# Shaping a nanobody against a DUF952 protein

The target is a DUF952 domain-containing protein from Litorimonas, possibly one domain of a longer chain.

Target sequence: MSEIKIAYKILTQAEWGEFIQEMEFEGTELDFEDGFIHMSAEDQVQETLHTHFTGGGTLVIVKLSLERPELDIKWEESRNGEKFPHAYSKLTMDDVLSYRKLLPDRNGRYVFEVN

Starting nanobody: DVQLVESGGGLVQAGGSLRVSCAASGRFASRRDMGWFRQAPGKEREFVAAISSNGDETYYADSVKGRFTISRDSAKNTVYLQMNSLKPEDTAVYYCAAQGIRKYRSFGDERRYYYWGQGTQVTVSS

A model of the two together, with the target as the first chain:
């Protein structure tokens, strides 16, 4: 796990809008309650979408660099004993590598394709 | 955009009382653990008191226990420090501080607090 430098954050359009406007992001409401920003590795994004995001509107998938030391990244166990990247600091726009909108299908489900 | 504005500092006689206030604004303002720290001339900044975001837990430095009371008004996003039985050694600039996303285990750990006010002077004369 030690070499992974990329993670993804799944946001609503409103949350992404706030991130852009503030140029920094201290997490979603859930993240703040938990005390760290929940993120997903590339191969974890699809299950995160399936488990936690159904019936919603357009999402924004934000690709992030984990290289900045101030992020204070820890890989910690979550669902099924699998480790997920957690940021114990706020994100900045300098951490953002790219983003894309992801629309739900007619059943309210999302498909994330890794390129 | 988190802002903390202290008020209520001033000059008071030893044995007297004073209440300082900290108005918090910005994202998550009502959900942050809050603390008071102080710095006397020639000394390092030290922890005074802290209160959890929901108000259920309070913590105090040994030097102020029994004399100071921290409280909060969630409707106003304001934290108060009631200081009774004041002593000359309580003279300091008092800083309000607000929790960042990372929750260090100790409420007295300065690293728990990302956001700081400008400070308010409390002077206790003998």
């Amino acid at each position: 796990m030690s070499e992974i430098k990329i993670a993804y954050k799944i946001l609503t359009q409103a949350e992404w809008g706030e991130f852009i406007q503030e140029m920094e992001f201290e997490g979603t409401e859930l993240d703040f309650e938990d005390g760290f920003i929940h993120m997903s590795a590339e191969d974890q994004v699809q299950e995160t979408l399936h488990t936690h995001f159904t019936g919603g509107g357009t999402l924004v998938i934000v690709k992030l660099s984990l290289e900045r030391p101030e992020l204070d990244i820890k890989w910690e166990e979550s669902r099924n004993g699998e480790k997920f990247p957690h940021a114990y600091s706020k994100l900045t726009m300098d951490d953002v590598l790219s983003y894309r909108k992801l629309l739900p299908d007619r059943n309210g489900r999302y498909v994330f394709e890794v390129n | 955009d988190v802002q903390l504005v202290e008020s209520g500092g001033g000059l008071v006689q030893a044995g007297g009382s004073l209440r300082v206030s900290c108005a918090a604004s910005g994202r998550f303002a009502s959900r942050r653990d809050m603390g008071w720290f102080r710095q006397a001339p020639g000394k390092e900044r030290e922890f005074v008191a802290a209160i959890s975001s929901n108000g259920d837990e309070t913590y105090y430095a040994d030097s102020v226990k029994g004399r100071f009371t921290i409280s909060r008004d969630s409707a106003k996003n304001t934290v108060y420090l009631q200081m009774n039985s004041l002593k000359p050694e309580d003279t300091a600039v008092y800083y309000c501080a607000a929790q960042g996303i990372r929750k260090y285990r100790s409420f007295g750990d300065e690293r728990r607090y990302y956001y700081w006010g400008q400070g308010t002077q409390v002077t206790v004369s003998s």

The site combines an acidic stretch, including Glu18, Glu26, Glu29 and Glu33, with the nonpolar Phe32, Phe36 and Ile37. Asp72, Lys74 and Tyr88 to Lys90 complete it. The nanobody approaches with its CDR1 and CDR3 loops. Numbering is sequential along each chain, not by an antibody scheme, and every substitution is in the binder. All structures and binding effects here are computed, and none has been tested experimentally.

## 1. Gln99Arg

Gln99Arg is predicted to underperform the starting design by a wide margin. In CDR3, glutamine only grazes the target's Glu26 and Phe32. Arginine finds no stable partner despite the acidic surroundings, and the binder's Tyr114 loses its hydrogen bond to the backbone of target Tyr88.

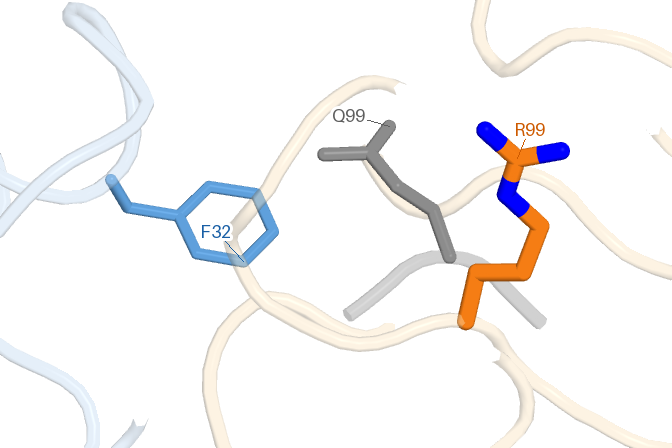
Gln99Arg near target Phe32, with the old side chain gray, the new one orange and target residues blue. These views use one predicted model apiece and draw its polar contacts as dashes; the text counts only contacts that most of the models share.

## 2. Gln99Asp

Following Gln99Asp, the target is expected to be bound less well than by the starting design. Aspartate merely brushes target Glu26. The binder's Tyr104 gains contacts with target Asp72 and Tyr88, but its Arg102 loses a salt bridge to Asp72 and its Lys103 a hydrogen bond to the Glu33 backbone. These losses may outweigh the gains.

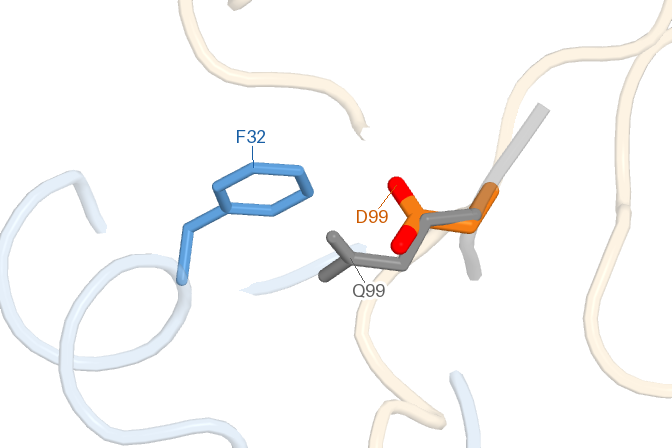
Gln99Asp near target Phe32.

## 3. Tyr104Asp and Ser106Pro

With Tyr104Asp and Ser106Pro, modeled binding is better than in the starting design. Neither original CDR3 residue holds a steady contact. Asp104 now forms a salt bridge with target Lys74 and rests against Tyr88, while Pro106 stays unengaged. The charge pair is a plausible cause, though proline could also help by stiffening the loop. Both are carried forward in the best design so far.

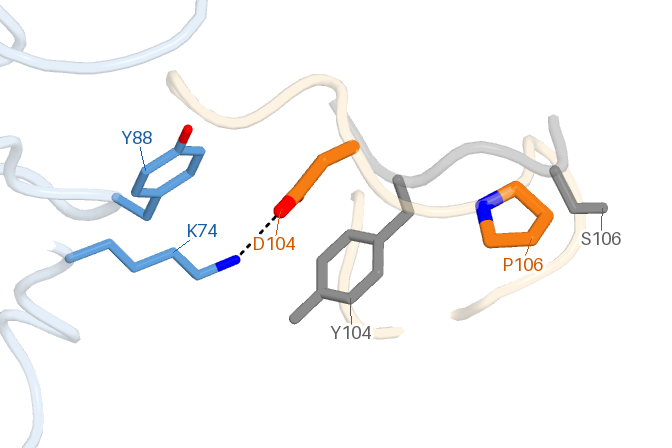
Tyr104Asp and Ser106Pro, with target Lys74 and Tyr88.

## 4. Asp104Ile

Given Asp104Ile, the binder will likely bind much worse than the best design so far. Isoleucine cannot pair with target Lys74, and both it and the binder's Arg102 lack the earlier contact with Tyr88. With Pro106 still present, this suggests that the aspartate itself matters.

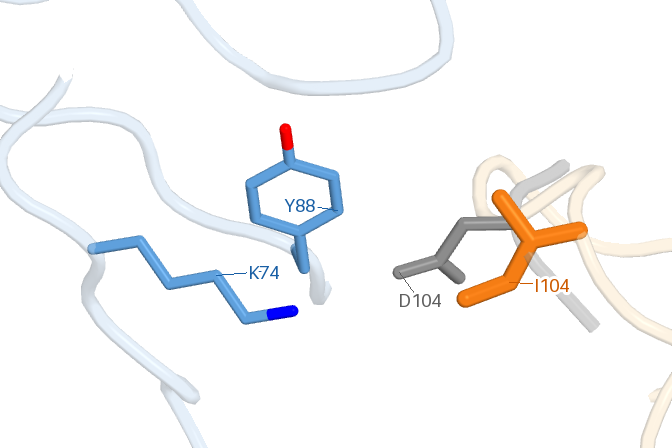
Asp104Ile, with target Lys74 and Tyr88.

## 5. Phe28Gln, Arg32Lys, Ile101Trp and Arg102Met

Under Phe28Gln, Arg32Lys, Ile101Trp and Arg102Met, predicted binding is severely impaired. Previously, Phe28 lay against target Glu29 and Phe32, Arg32 and Arg102 paired with target Glu26 and Asp72, and Ile101 nestled among target Phe32, Phe36 and Ile37. The variant cannot be placed reliably, so no single substitution can be blamed.

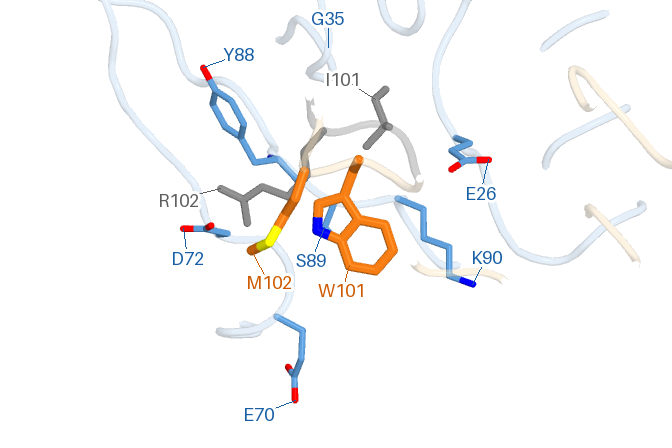
Ile101Trp and Arg102Met laid onto the earlier design's pose, near target Glu26, Asp72 and Tyr88.

## 6. Phe28Arg

Once Phe28Arg is made, the binder is predicted to grip more tightly than the best design so far. In CDR1, arginine preserves the contact with target Phe32, forms a salt bridge with Glu29 and hydrogen-bonds to the backbone of Glu26 and Gly27. Its long stem and charged tip seem to suit this partly aromatic, partly acidic patch, although the binder's Arg27 and Ile101 lose hydrogen bonds. Arg28 is carried forward.

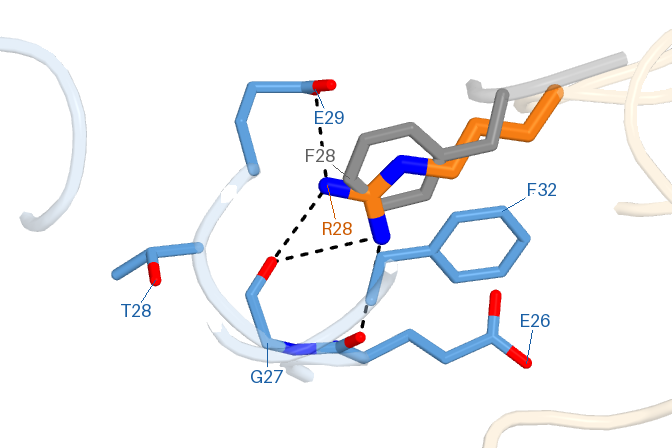
Phe28Arg, with target Glu26 to Glu29 and Phe32.

## 7. Arg32Lys, Arg102Leu, Tyr114Phe and Tyr115Phe

The set Arg32Lys, Arg102Leu, Tyr114Phe and Tyr115Phe is predicted to fall far short of the best design so far. Leucine cannot reproduce Arg102's salt bridge to target Asp72, nor phenylalanine Tyr115's hydrogen bond to target Glu26. Arg32 also bound Glu26, and Tyr114 touched target Lys90. Lost polar bonds may be responsible, but the model gives no dependable arrangement to check.

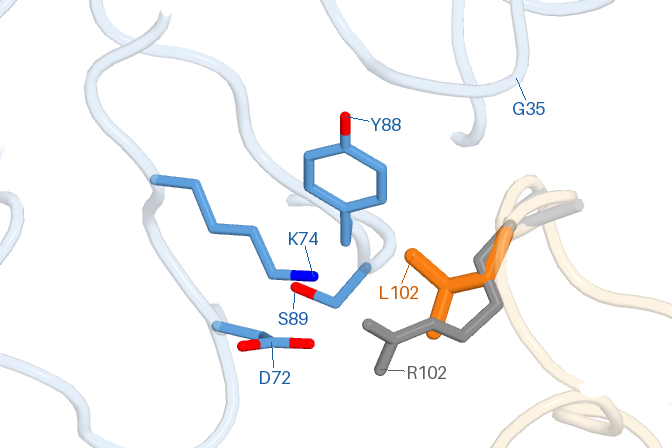
Arg102Leu, with target Asp72, Lys74 and Tyr88.

## 8. Arg28His, Arg31Lys, Gln99Ser and Asp104Glu

After Arg28His, Arg31Lys, Gln99Ser and Asp104Glu, the target is expected to be bound far more weakly. His28 offers target Glu29 a hydrogen bond in place of a salt bridge, Lys31 switches from Glu29 to Glu33, and Ser99 makes only glancing contact. Glu104 loses target Lys74 and sits near the like-charged Asp72. Conserving a charge need not conserve its partner.

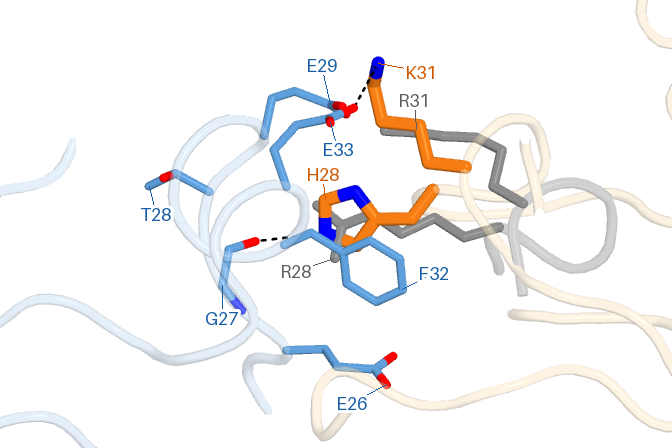
Arg28His and Arg31Lys, with target Glu29, Phe32 and Glu33.

## 9. Arg28Phe and Asp104Tyr

With Arg28Phe and Asp104Tyr, modeled binding is far worse than in the best design so far. Both restore starting residues. Phe28 still touches target Glu29 and Phe32, and Tyr104 touches Tyr88 and hydrogen-bonds to Asp72. The salt bridges from these positions to Glu29 and Lys74 disappear, and aromatic contact apparently cannot replace them.

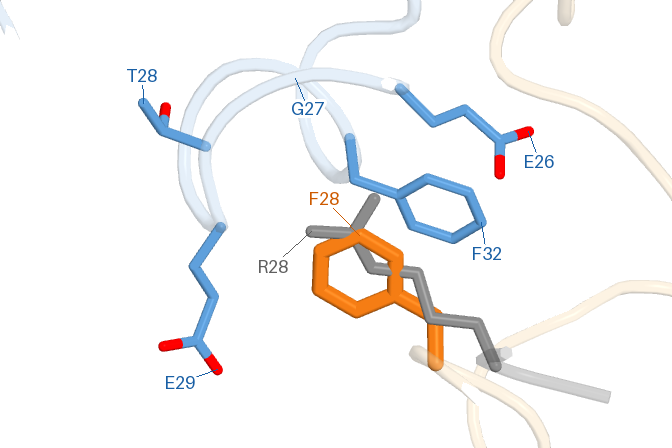
Arg28Phe, with target Glu26 to Glu29 and Phe32.

## 10. Arg28Val and Arg102Ile

If given Arg28Val and Arg102Ile, the binder will likely bind far worse. Branched hydrocarbons replace the arginines that paired with target Glu29 and Asp72. Losing charge at both ends of this acidic site is a reasonable explanation, but the variant's position is too uncertain to reveal new contacts.

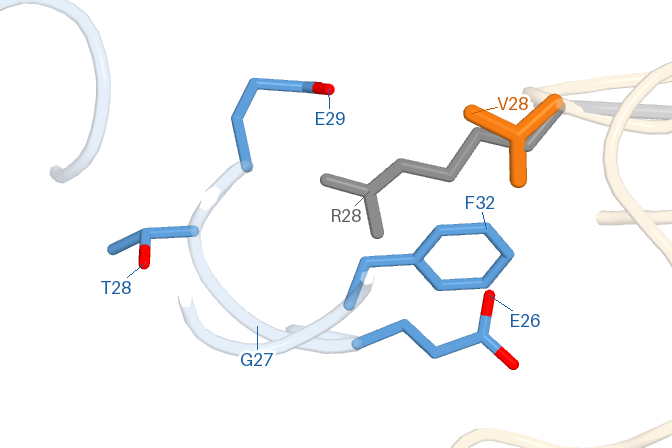
Arg28Val laid onto the earlier design's pose, near target Glu29 and Phe32.

## 11. Ile101Phe

Predicted binding under Ile101Phe is greatly impaired. Phenylalanine keeps isoleucine's contacts, including target Phe32, Phe36 and Ser89, and adds Ile37. Nearby, the binder's Tyr115 shifts its hydrogen bond from target Glu26 to Lys90, and Tyr114 leaves Lys90. The ring may fit awkwardly, but the contacts alone do not explain so large a drop.

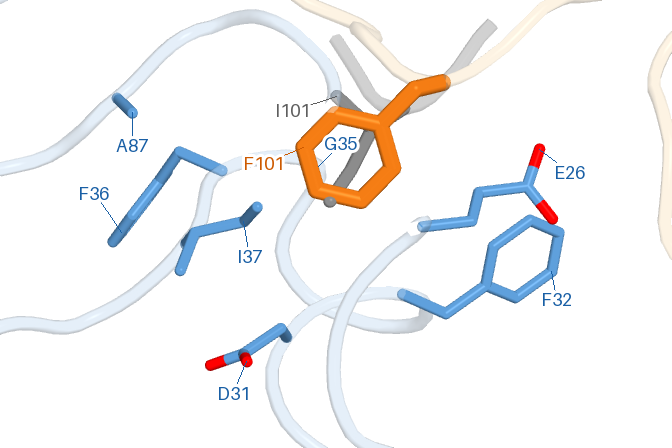
Ile101Phe, with target Phe32, Phe36 and Ile37.

## 12. Asp56Gly, Ile101Val, Asp104Tyr and Tyr114Asp

Once Asp56Gly, Ile101Val, Asp104Tyr and Tyr114Asp are made, the expected grip is much looser. Position 56, in CDR2, has no steady contact either way. Val101 loses target Asp31, Phe32 and Gly35 and instead touches Ile37, Tyr88 and Lys90. Tyr104 gives up the salt bridge to target Lys74, and Asp114 brings negative charge close to target Glu26. Any of these last changes could contribute.

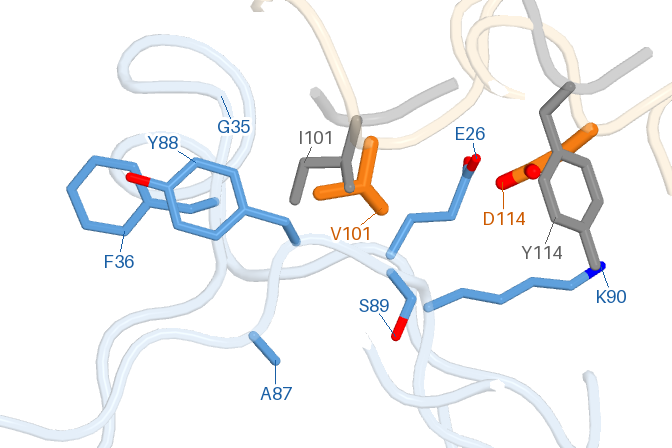
Ile101Val and Tyr114Asp, with target Glu26, Phe36 and Lys90.

## 13. Arg27Lys and Arg28Tyr

Arg27Lys with Arg28Tyr is predicted to underperform the best design so far. Lys27 keeps the salt bridge to target Glu18 but loses that to Glu22. Tyr28 hydrogen-bonds to the target backbone and touches Phe32, yet cannot form a salt bridge with Glu29. Weaker charge pairing in CDR1 may account for the decline.

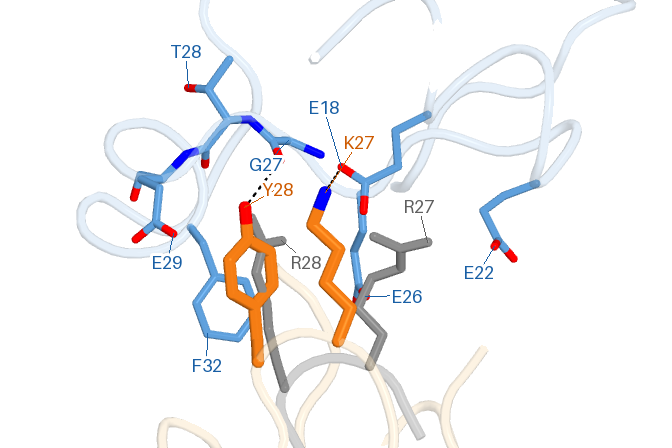
Arg27Lys and Arg28Tyr, with target Glu18, Glu22, Glu29 and Phe32.

## 14. Arg31Ser and Asp104Tyr

Following Arg31Ser and Asp104Tyr, the target is expected to be bound much less well. The short serine loses arginine's salt bridge to target Glu29 and scarcely reaches Phe32. Tyr104 lies against target Lys74 and Tyr88 and hydrogen-bonds to Asp72, but has no charge to pair with the lysine. Both lost salt bridges may matter.

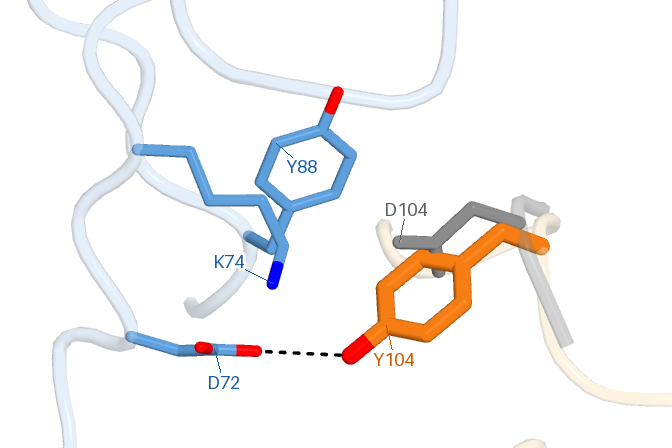
Asp104Tyr, with target Asp72, Lys74 and Tyr88.

## 15. Thr58Ile, Gln99Arg, Phe107Tyr and Tyr114Ala

With Thr58Ile, Gln99Arg, Phe107Tyr and Tyr114Ala, modeled binding is better than in the best design so far. Arg99 now rests on target Phe32 and hydrogen-bonds to its backbone, while the binder's Arg28 gains a salt bridge to target Glu26. Ala114 gives up the contact with target Lys90, and positions 58 and 107 remain unengaged.

Gln99Arg fared poorly in variant 1, so its effect seems to depend on its surroundings. Removing the bulky Tyr114 might make room for it, but no variant isolates that idea. All four substitutions are carried forward.

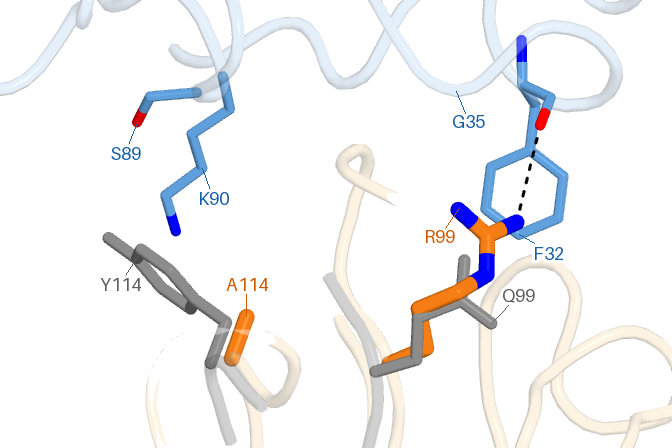
Gln99Arg and Tyr114Ala, with target Phe32, Gly35, Ser89 and Lys90.

## 16. Arg28Asn and Gly100Lys

Given Arg28Asn and Gly100Lys, the binder will likely bind far worse than the best design so far. Asparagine lacks the charge that paired with target Glu26 and Glu29, and lysine may crowd a spot where glycine skimmed Glu26 and Phe32. No reliable complex emerges to distinguish these explanations.

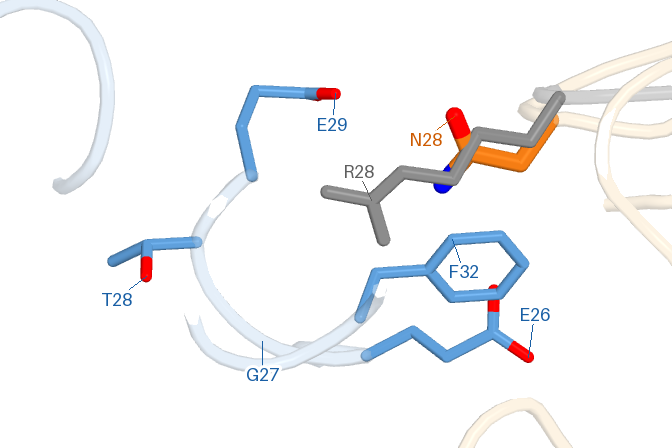
Arg28Asn laid onto the earlier design's pose, near target Glu26, Glu29 and Phe32.

## What this target wants from a binder

The best design overall is variant 15, with a confidently modeled interface and far better predicted binding than the start. It carries Phe28Arg, Thr58Ile, Gln99Arg, Tyr104Asp, Ser106Pro, Phe107Tyr and Tyr114Ala.

Final nanobody: DVQLVESGGGLVQAGGSLRVSCAASGRRASRRDMGWFRQAPGKEREFVAAISSNGDEIYYADSVKGRFTISRDSAKNTVYLQMNSLKPEDTAVYYCAARGIRKDRPYGDERRYAYWGQGTQVTVSS

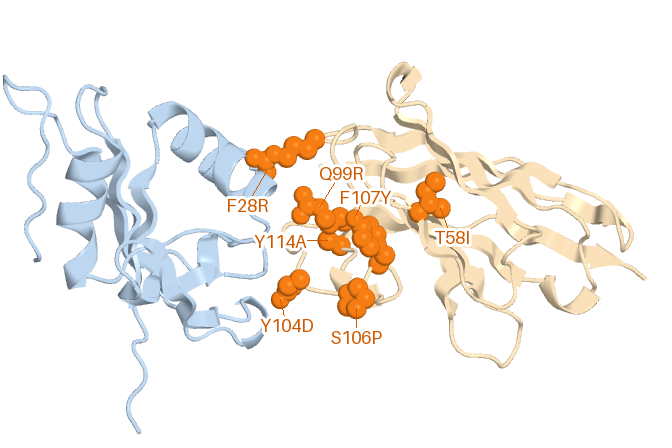
The whole final complex, with the target pale blue, the binder pale orange and side chains that differ from the start as orange spheres.

The predictions favor an arginine-rich CDR1. Arg27 pairs with target Glu18, while Arg28, Arg31 and Arg32 engage Glu26 or Glu29 and lie against the target's Phe32. Support is clearest for Arg28, since the others were changed only in combinations.

In CDR3, they favor isoleucine at 101 against the target's nonpolar patch, arginine at 102 for target Asp72, and aspartate at 104 for target Lys74. The binder's Lys103 and Tyr115 add hydrogen bonds to the target's Glu33 backbone and Glu26. Arginine at 99 is favored only alongside the other substitutions of the final design.

The predictions argue against an aromatic ring at 101, replacing Asp104, removing the arginines that pair with the target's acidic residues, and placing negative charge near its Glu26.